# A nanobody against a DUF4160 domain-containing protein

The starting design is a 121-residue nanobody (VHH) that lays its CDR2 along a strand of the target and against the neighboring helix. The target is a DUF4160 domain-containing protein from Methylobacteriaceae, and the sequence here may be one domain of it. All structures are computed, and every verdict on binding is a prediction from the modeled interface, with nothing measured.

Target sequence: MGYARLPTVLRLGSLRVVIYPADHRPAHVHMIGDGNEAVFILGCPDGPIVLRENRGFAFATVRAIARDLAGHRAHLCESWRHIHG

Starting nanobody: QVQLQESGGGLVQAGGSLRLSCAASGRTSSLSAMGWFRQAPGTEREFVAAIDFRINVLYYADSVKGRFTISIDKAKNTVYLQMNSLKPEDTAVYYCAAEDPNNDDDFYDYWGQGTQVTVSS

Predicted starting complex, target first:
Amino acid sequence: MGYARLPTVLRLGSLRVVIYPADHRPAHVHMIGDGNEAVFILGCPDGPIVLRENRGFAFATVRAIARDLAGHRAHLCESWRHIHG
Amino acid sequence: QVQLQESGGGLVQAGGSLRLSCAASGRTSSLSAMGWFRQAPGTEREFVAAIDFRINVLYYADSVKGRFTISIDKAKNTVYLQMNSLKPEDTAVYYCAAEDPNNDDDFYDYWGQGTQVTVSS
């Protein structure tokens, strides 16, 4: 099978948090779900999380996503490091 | 009660820069976020940038990312918006806003009076 599953590293409700193996620095995640996608720079290890791109999510929704994502930053930074070195 | 005072607006040529400031006074210790919105005549108020300083997250509207930078001086309760590479489309009244986490909605509770930014060609 030439088509591997997208590397979901965390689920937040109906949303998938994805780190693509082919992506490059800075460390970031894709939030995918409900027909929408947002990209957050993680700021590993201690910098601010930055919303880089939002395709389709309402602003209130992206703020709620950011709050949830911030609670998982250490795990996501470790996942990025595991995947990309 | 929280009061917000914007400053730093003005007239600038395209390609130029401005730095807006917003000083918060009053009961500021309960604030969780501050940000900037803008409104041009005949349009709805538009989100520009925000910082949630309780969880250390920055937000930028797509139209300004890479050109605008939000920052905060917590000691002065002052948030800044550095606006570089300004375009005529950035012409608007810029409003500072602040969020009190005691409200359950995600809307900003306090607003300044606005400062005019005009970018000429």

Numbering runs sequentially along each chain and follows no antibody scheme. The binder's N56 and L58 pair backbone to backbone with the target strand at I49 and L51. Binder V57 rests on target I49 and A66, while binder Y59 lies against target L51, F59, R63 and A66. From CDR3, E99 forms a salt bridge with the target's R63. The framework joins in with F47 on target F59, Y60 on target V50, and K65 hydrogen-bonded to the backbone of target R52.

All mutations are in the binder. Each trial is made from, and compared with, the best design so far, called the reference.

## CDR2 along the strand and helix

Trial 1, L58->M, is predicted to weaken binding. The leucine sits in the paired stretch of CDR2, with its side chain on target P48 and V50. Methionine is also hydrophobic but more flexible, so it may cover this patch less steadily. The variant has no reliable pose in which to check that idea, and L58 stays.

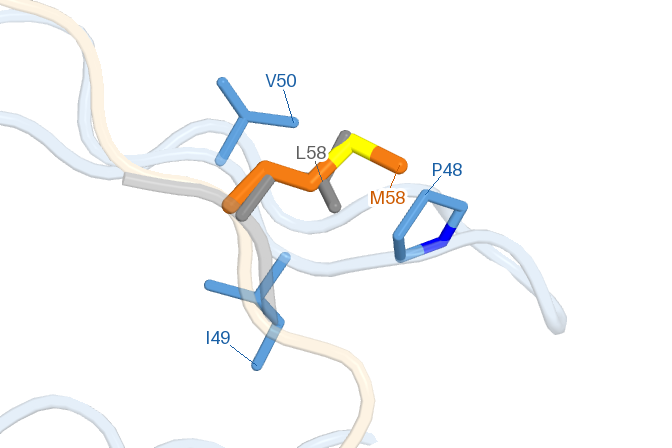
L58->M beside target P48, I49 and V50, with the old side chain in gray, the new one in orange and the target's residues in blue. Only one of the repeated predictions is pictured each time, with dashes for its possible hydrogen bonds; a bond that most other predictions lack is treated as absent in the text.

Trial 2, I55->D, is predicted to be deleterious. In the reference, this CDR2 isoleucine leans on R67 and A70 of the target helix. An aspartate might seem a natural partner for the arginine, but it gives up the nonpolar surface that meets the alanine, which may matter more. The model cannot place the variant with confidence, and the isoleucine is retained.

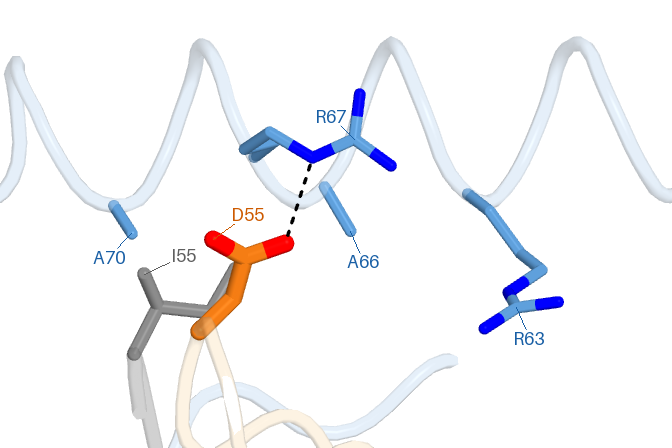
I55->D with target R63, A66, R67 and A70.

In trial 3, L58->R is expected to give a much weaker binder. No dependable pose emerges. The leucine's partners, target P48 and V50, offer nothing to compensate a positive charge, so arginine is plausibly a poor match for them. The mutation is dropped.

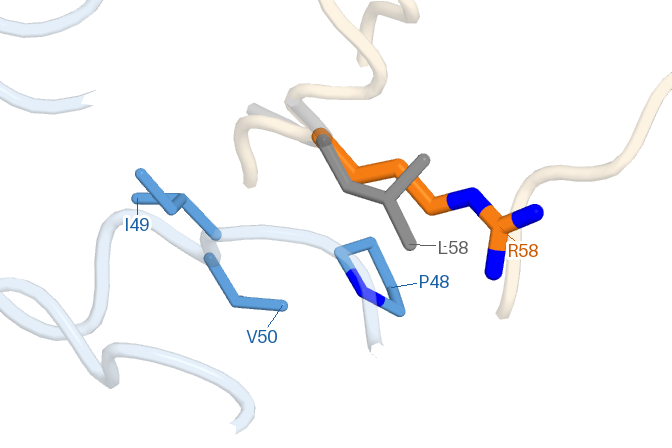
L58->R with target P48, I49 and V50.

Trial 4 tests D52->W, and the predicted effect is negative. This CDR2 aspartate only grazes target R67, and the tryptophan variant has no settled pose, so direct contacts explain little. A small acid may simply suit the arginine-rich face of the helix better than a large ring does. D52 stays.

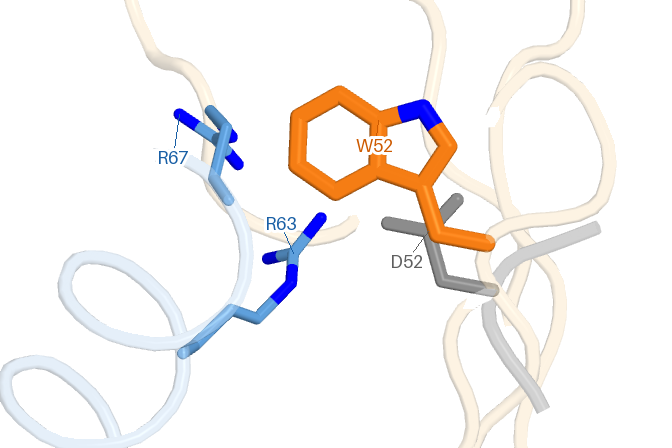
D52->W near target R63 and R67.

Trial 5, Y59->F, is predicted to weaken binding. The binder's tyrosine lies between strand and helix, touching target L51, F59, R63 and A66. Phenylalanine keeps the ring and loses only the hydroxyl, yet the model finds no convincing placement for the variant. The tyrosine's contacts in this reference do not show why, and it is kept.

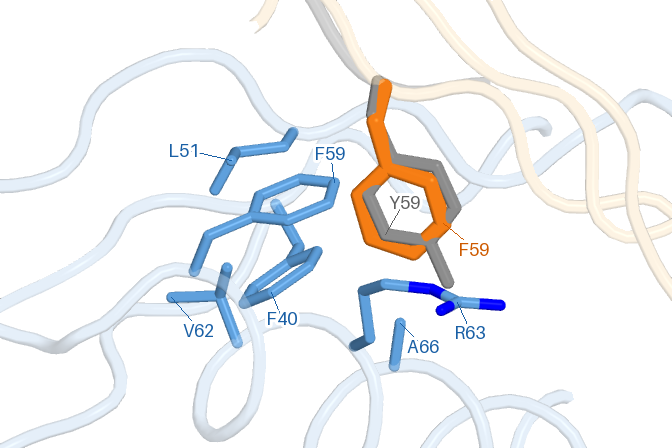
Y59->F among target F40, L51, F59, V62, R63 and A66.

With D52->Q, trial 6 is expected to be a far weaker binder. Glutamine is polar but longer and uncharged, and the variant's pose is uncertain. The aspartate's faint contact with target R67 hardly accounts for so large a drop, although its charge may help at a distance. The reference is unchanged.

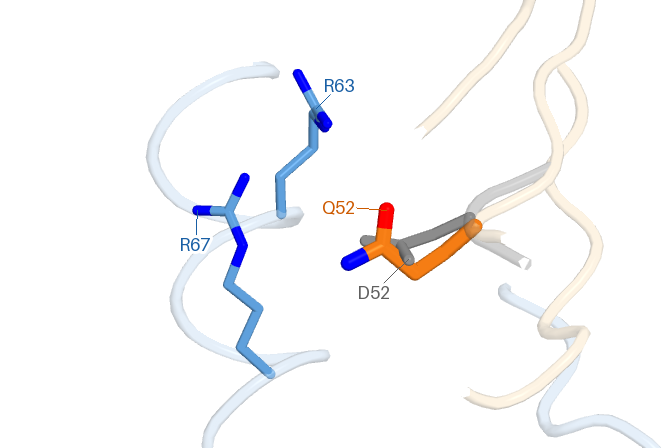
D52->Q near target R63 and R67, with the variant laid onto the earlier design's pose.

Trial 7, F53->W, is predicted to be beneficial. Neither ring at this CDR2 position keeps up a contact with the target. The gains appear in the framework, where binder D62 hydrogen-bonds to the backbone of target N54 and binder K65 forms a salt bridge with target E53. The effect therefore seems indirect, perhaps through the way CDR2 is supported. This variant becomes the reference.

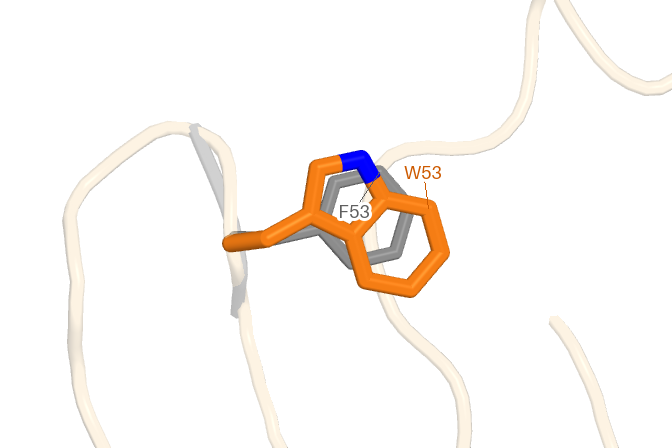
F53->W, with no target residue close enough to be drawn.

Trial 8, L58->W, is predicted to strengthen binding. Like the leucine, the tryptophan covers target P48 and V50 and preserves the backbone pairing with target I49 and L51. Nearby, binder Y59 now also reaches target V62, while the salt bridge from binder K65 to target E53 and the contact of binder D106 with target A60 disappear. A broad, rigid ring probably covers the proline and valine better than leucine, methionine or arginine can. W58 is carried forward.

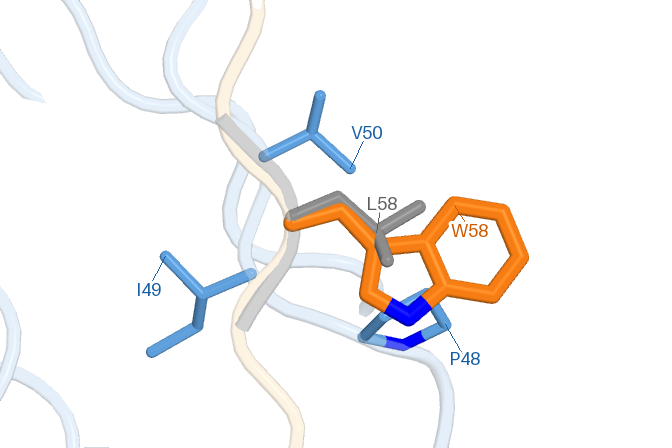
L58->W with target P48, I49 and V50.

For Y59->R in trial 9, the predicted effect is strongly negative. The tyrosine occupies a largely nonpolar site formed by target L51, F59, V62, R63 and A66, and the arginine variant cannot be positioned reliably. Losing the ring and bringing a positive charge close to target R63 are both likely costs. The tyrosine remains.

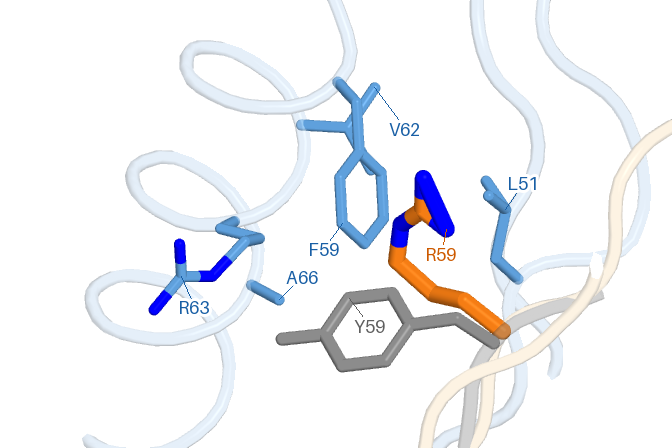
Y59->R among target L51, F59, V62, R63 and A66, with the variant laid onto the earlier design's pose.

## The target's P48 loop and the binder's CDR3

Trial 10, N56->F + D105->G, is expected to be a stronger binder. In CDR2, the phenylalanine keeps the asparagine's contact with target P48 and extends to G47, while the backbone still hydrogen-bonds to target I49 and R73. In CDR3, D105 has no lasting contact, and the glycine just brushes target A60 and R63. Binder I55 also picks up target A66. An aromatic face suits a glycine-proline loop, and glycine may give CDR3 more freedom, but this trial cannot separate their contributions. Both mutations enter the reference.

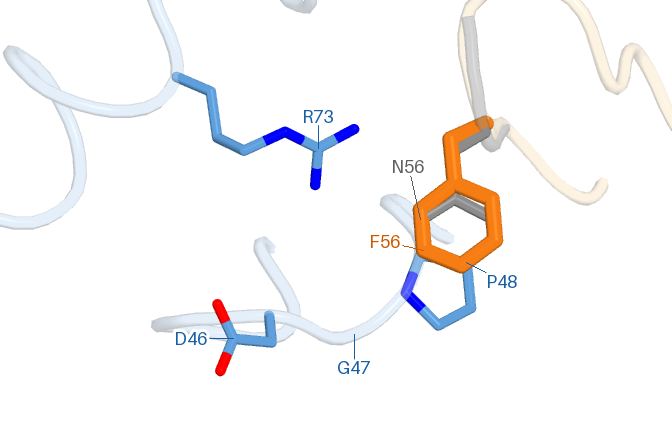
N56->F with target D46, G47, P48 and R73.

In trial 11, the predicted effect of Y108->K is positive. The CDR3 tyrosine lies on target F59 and R63, whereas the lysine makes no persistent contact. With the tyrosine gone, binder F107 settles on target F59, binder D52 forms a salt bridge with target R63, and binder Y59 hydrogen-bonds to the same arginine. Binder I55 lets go of target A66. The likely benefit is the room left for other residues to gather around R63, with no sign that lysine itself is needed. K108 is carried forward.

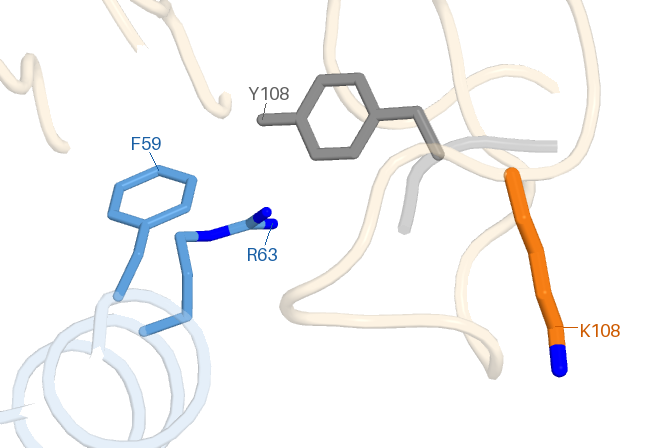
Y108->K with target F59 and R63.

## Around the target's R63

Trial 12, D52->N, is predicted to be highly deleterious. Asparagine has nearly the shape of aspartate without its charge, and the salt bridge to target R63 gives way to a glancing contact with R67. The hydrogen bond from binder Y59 to target R63 goes too, as does the packing of binder F56 on target R73, although binder I55 gains target A70. Together with the tryptophan and glutamine results, this suggests that the negative charge at position 52 matters. D52 is retained.

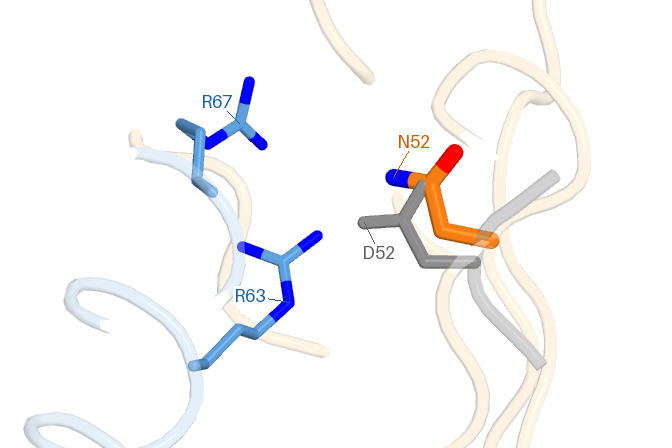
D52->N near target R63 and R67.

Y59->V, in trial 13, is predicted to weaken binding sharply. The tyrosine now both fills the site among target L51, F59, V62, R63 and A66 and hydrogen-bonds to R63. The valine variant yields no trustworthy pose. Valine is hydrophobic but probably too short to span this site, and it is not adopted.

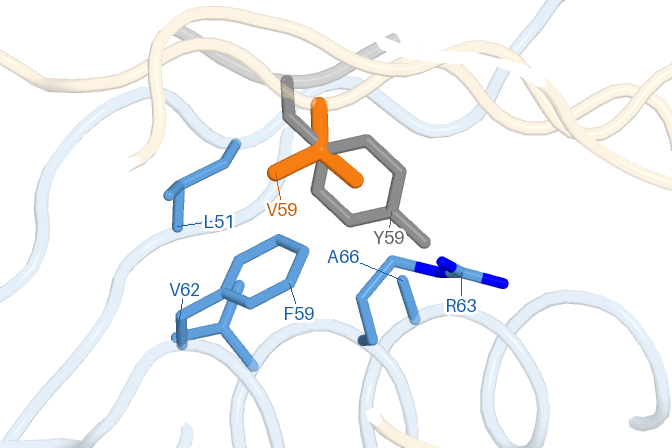
Y59->V among target L51, F59, V62, R63 and A66.

Trial 14, E99->K, is expected to be a much weaker binder. The CDR3 glutamate forms a salt bridge with target R63, and the lysine instead presses a like charge against it. Binder D52 and Y59 also lose their polar bonds to that arginine. The charge reversal appears to upset the whole cluster, so E99 stays.

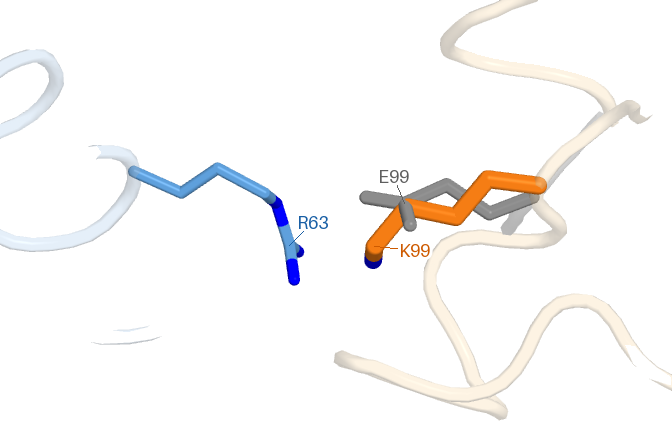
E99->K beside target R63.

Trial 15, D104->T, is predicted to be neutral. This CDR3 aspartate only skims target R63 and R67, and the threonine has no regular contact. An acid on the fringe of the basic patch seems to add little, unlike those that engage R63 directly. The reference keeps D104.

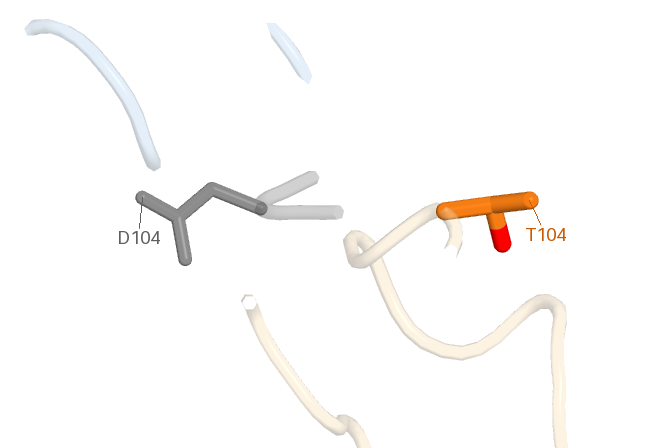
D104->T, with the old binder laid onto the new pose and no target residue close enough to be drawn.

Trial 16 makes Y59->F in the current reference, and predicted binding is about the same. The phenylalanine still lies against target L51, F59, R63 and A66, but loses V62 and the hydrogen bond to R63. Binder I55 regains target A66. The ring seems to do most of the work here, although the same mutation is deleterious in the prediction for trial 5. The value of the hydroxyl may thus depend on the surrounding design. Y59 is kept.

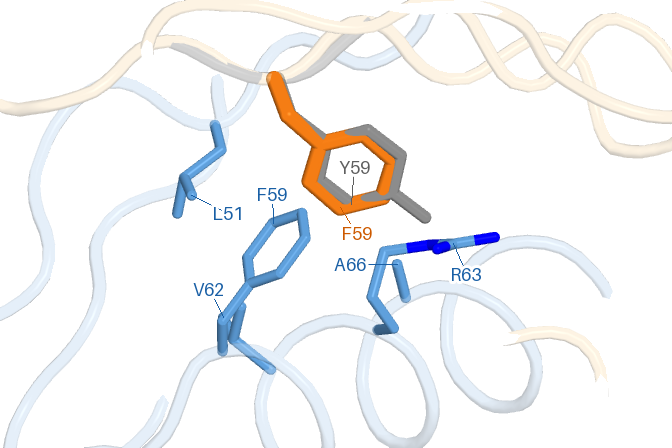
Y59->F among target L51, F59, V62, R63 and A66.

For trial 17, D52->E + E99->W, the predicted effect is strongly negative. The pose shifts, and neither position keeps its salt bridge to target R63. Binder E52 ends up loosely beside target I49, V50 and L51, and binder W99 merely grazes V50. Binder I55 and F56 also lose their hold on target R73. The retained charge at position 52 does not rescue the pair, but neither mutation can be blamed alone. Both are discarded.

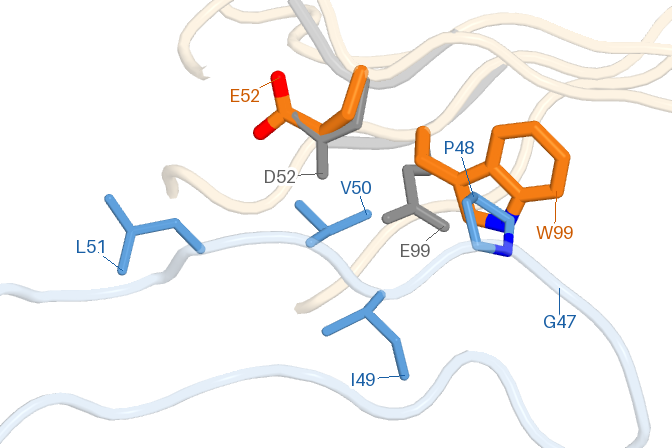
D52->E + E99->W with target G47, P48, I49, V50 and L51, the old binder laid onto the new pose.

## The paired strand

Trial 18, W58->V, is predicted to weaken binding. Valine, a good strand former, keeps the backbone pairing with target I49 and L51 and still touches P48 and V50. Binder F56, however, no longer packs against target R73. The smaller side chain probably covers less of the patch and may support the neighboring phenylalanine less well. W58 stays.

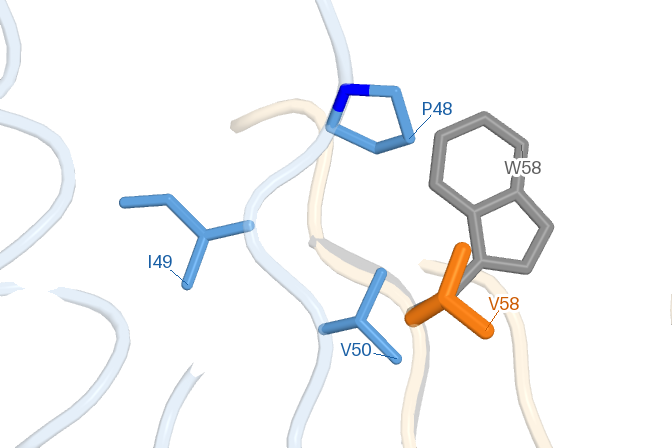
W58->V with target P48, I49 and V50.

## What the target wants from a binder

The best design is the one from trial 11, carrying F53->W + N56->F + L58->W + D105->G + Y108->K. It has a confidently modeled interface and is predicted to bind far more strongly than the starting nanobody.

Final nanobody: QVQLQESGGGLVQAGGSLRLSCAASGRTSSLSAMGWFRQAPGTEREFVAAIDWRIFVWYYADSVKGRFTISIDKAKNTVYLQMNSLKPEDTAVYYCAAEDPNNDGDFKDYWGQGTQVTVSS

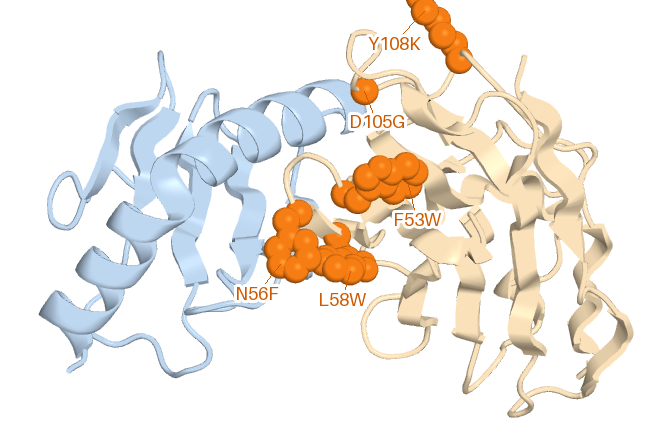
The whole final complex, with the target in pale blue, the binder in pale orange and the side chains that differ from the start as orange spheres.

The predictions favor a CDR2 that pairs its backbone with target I49 and L51 and presents broad nonpolar side chains. Tryptophan is the best residue tried at binder position 58, over target P48 and V50. Binder F56 covers the target's G47 and P48, though it is tested only alongside G105, and binder I55 rests on target R67. Position 59 needs an aromatic ring between strand and helix, with tyrosine the safer choice.

At target R63, the predictions favor the acidic pair of binder D52 and E99, with room to reach the arginine while binder F47 and F107 cover target F59. Binder W53 and K108 appear to help indirectly, and position 104 tolerates threonine.

The changes to avoid, by these predictions, are removing or reversing the charges that meet target R63, placing a charge at binder position 55, 58 or 59, and shrinking the rings at 58 and 59 to valine.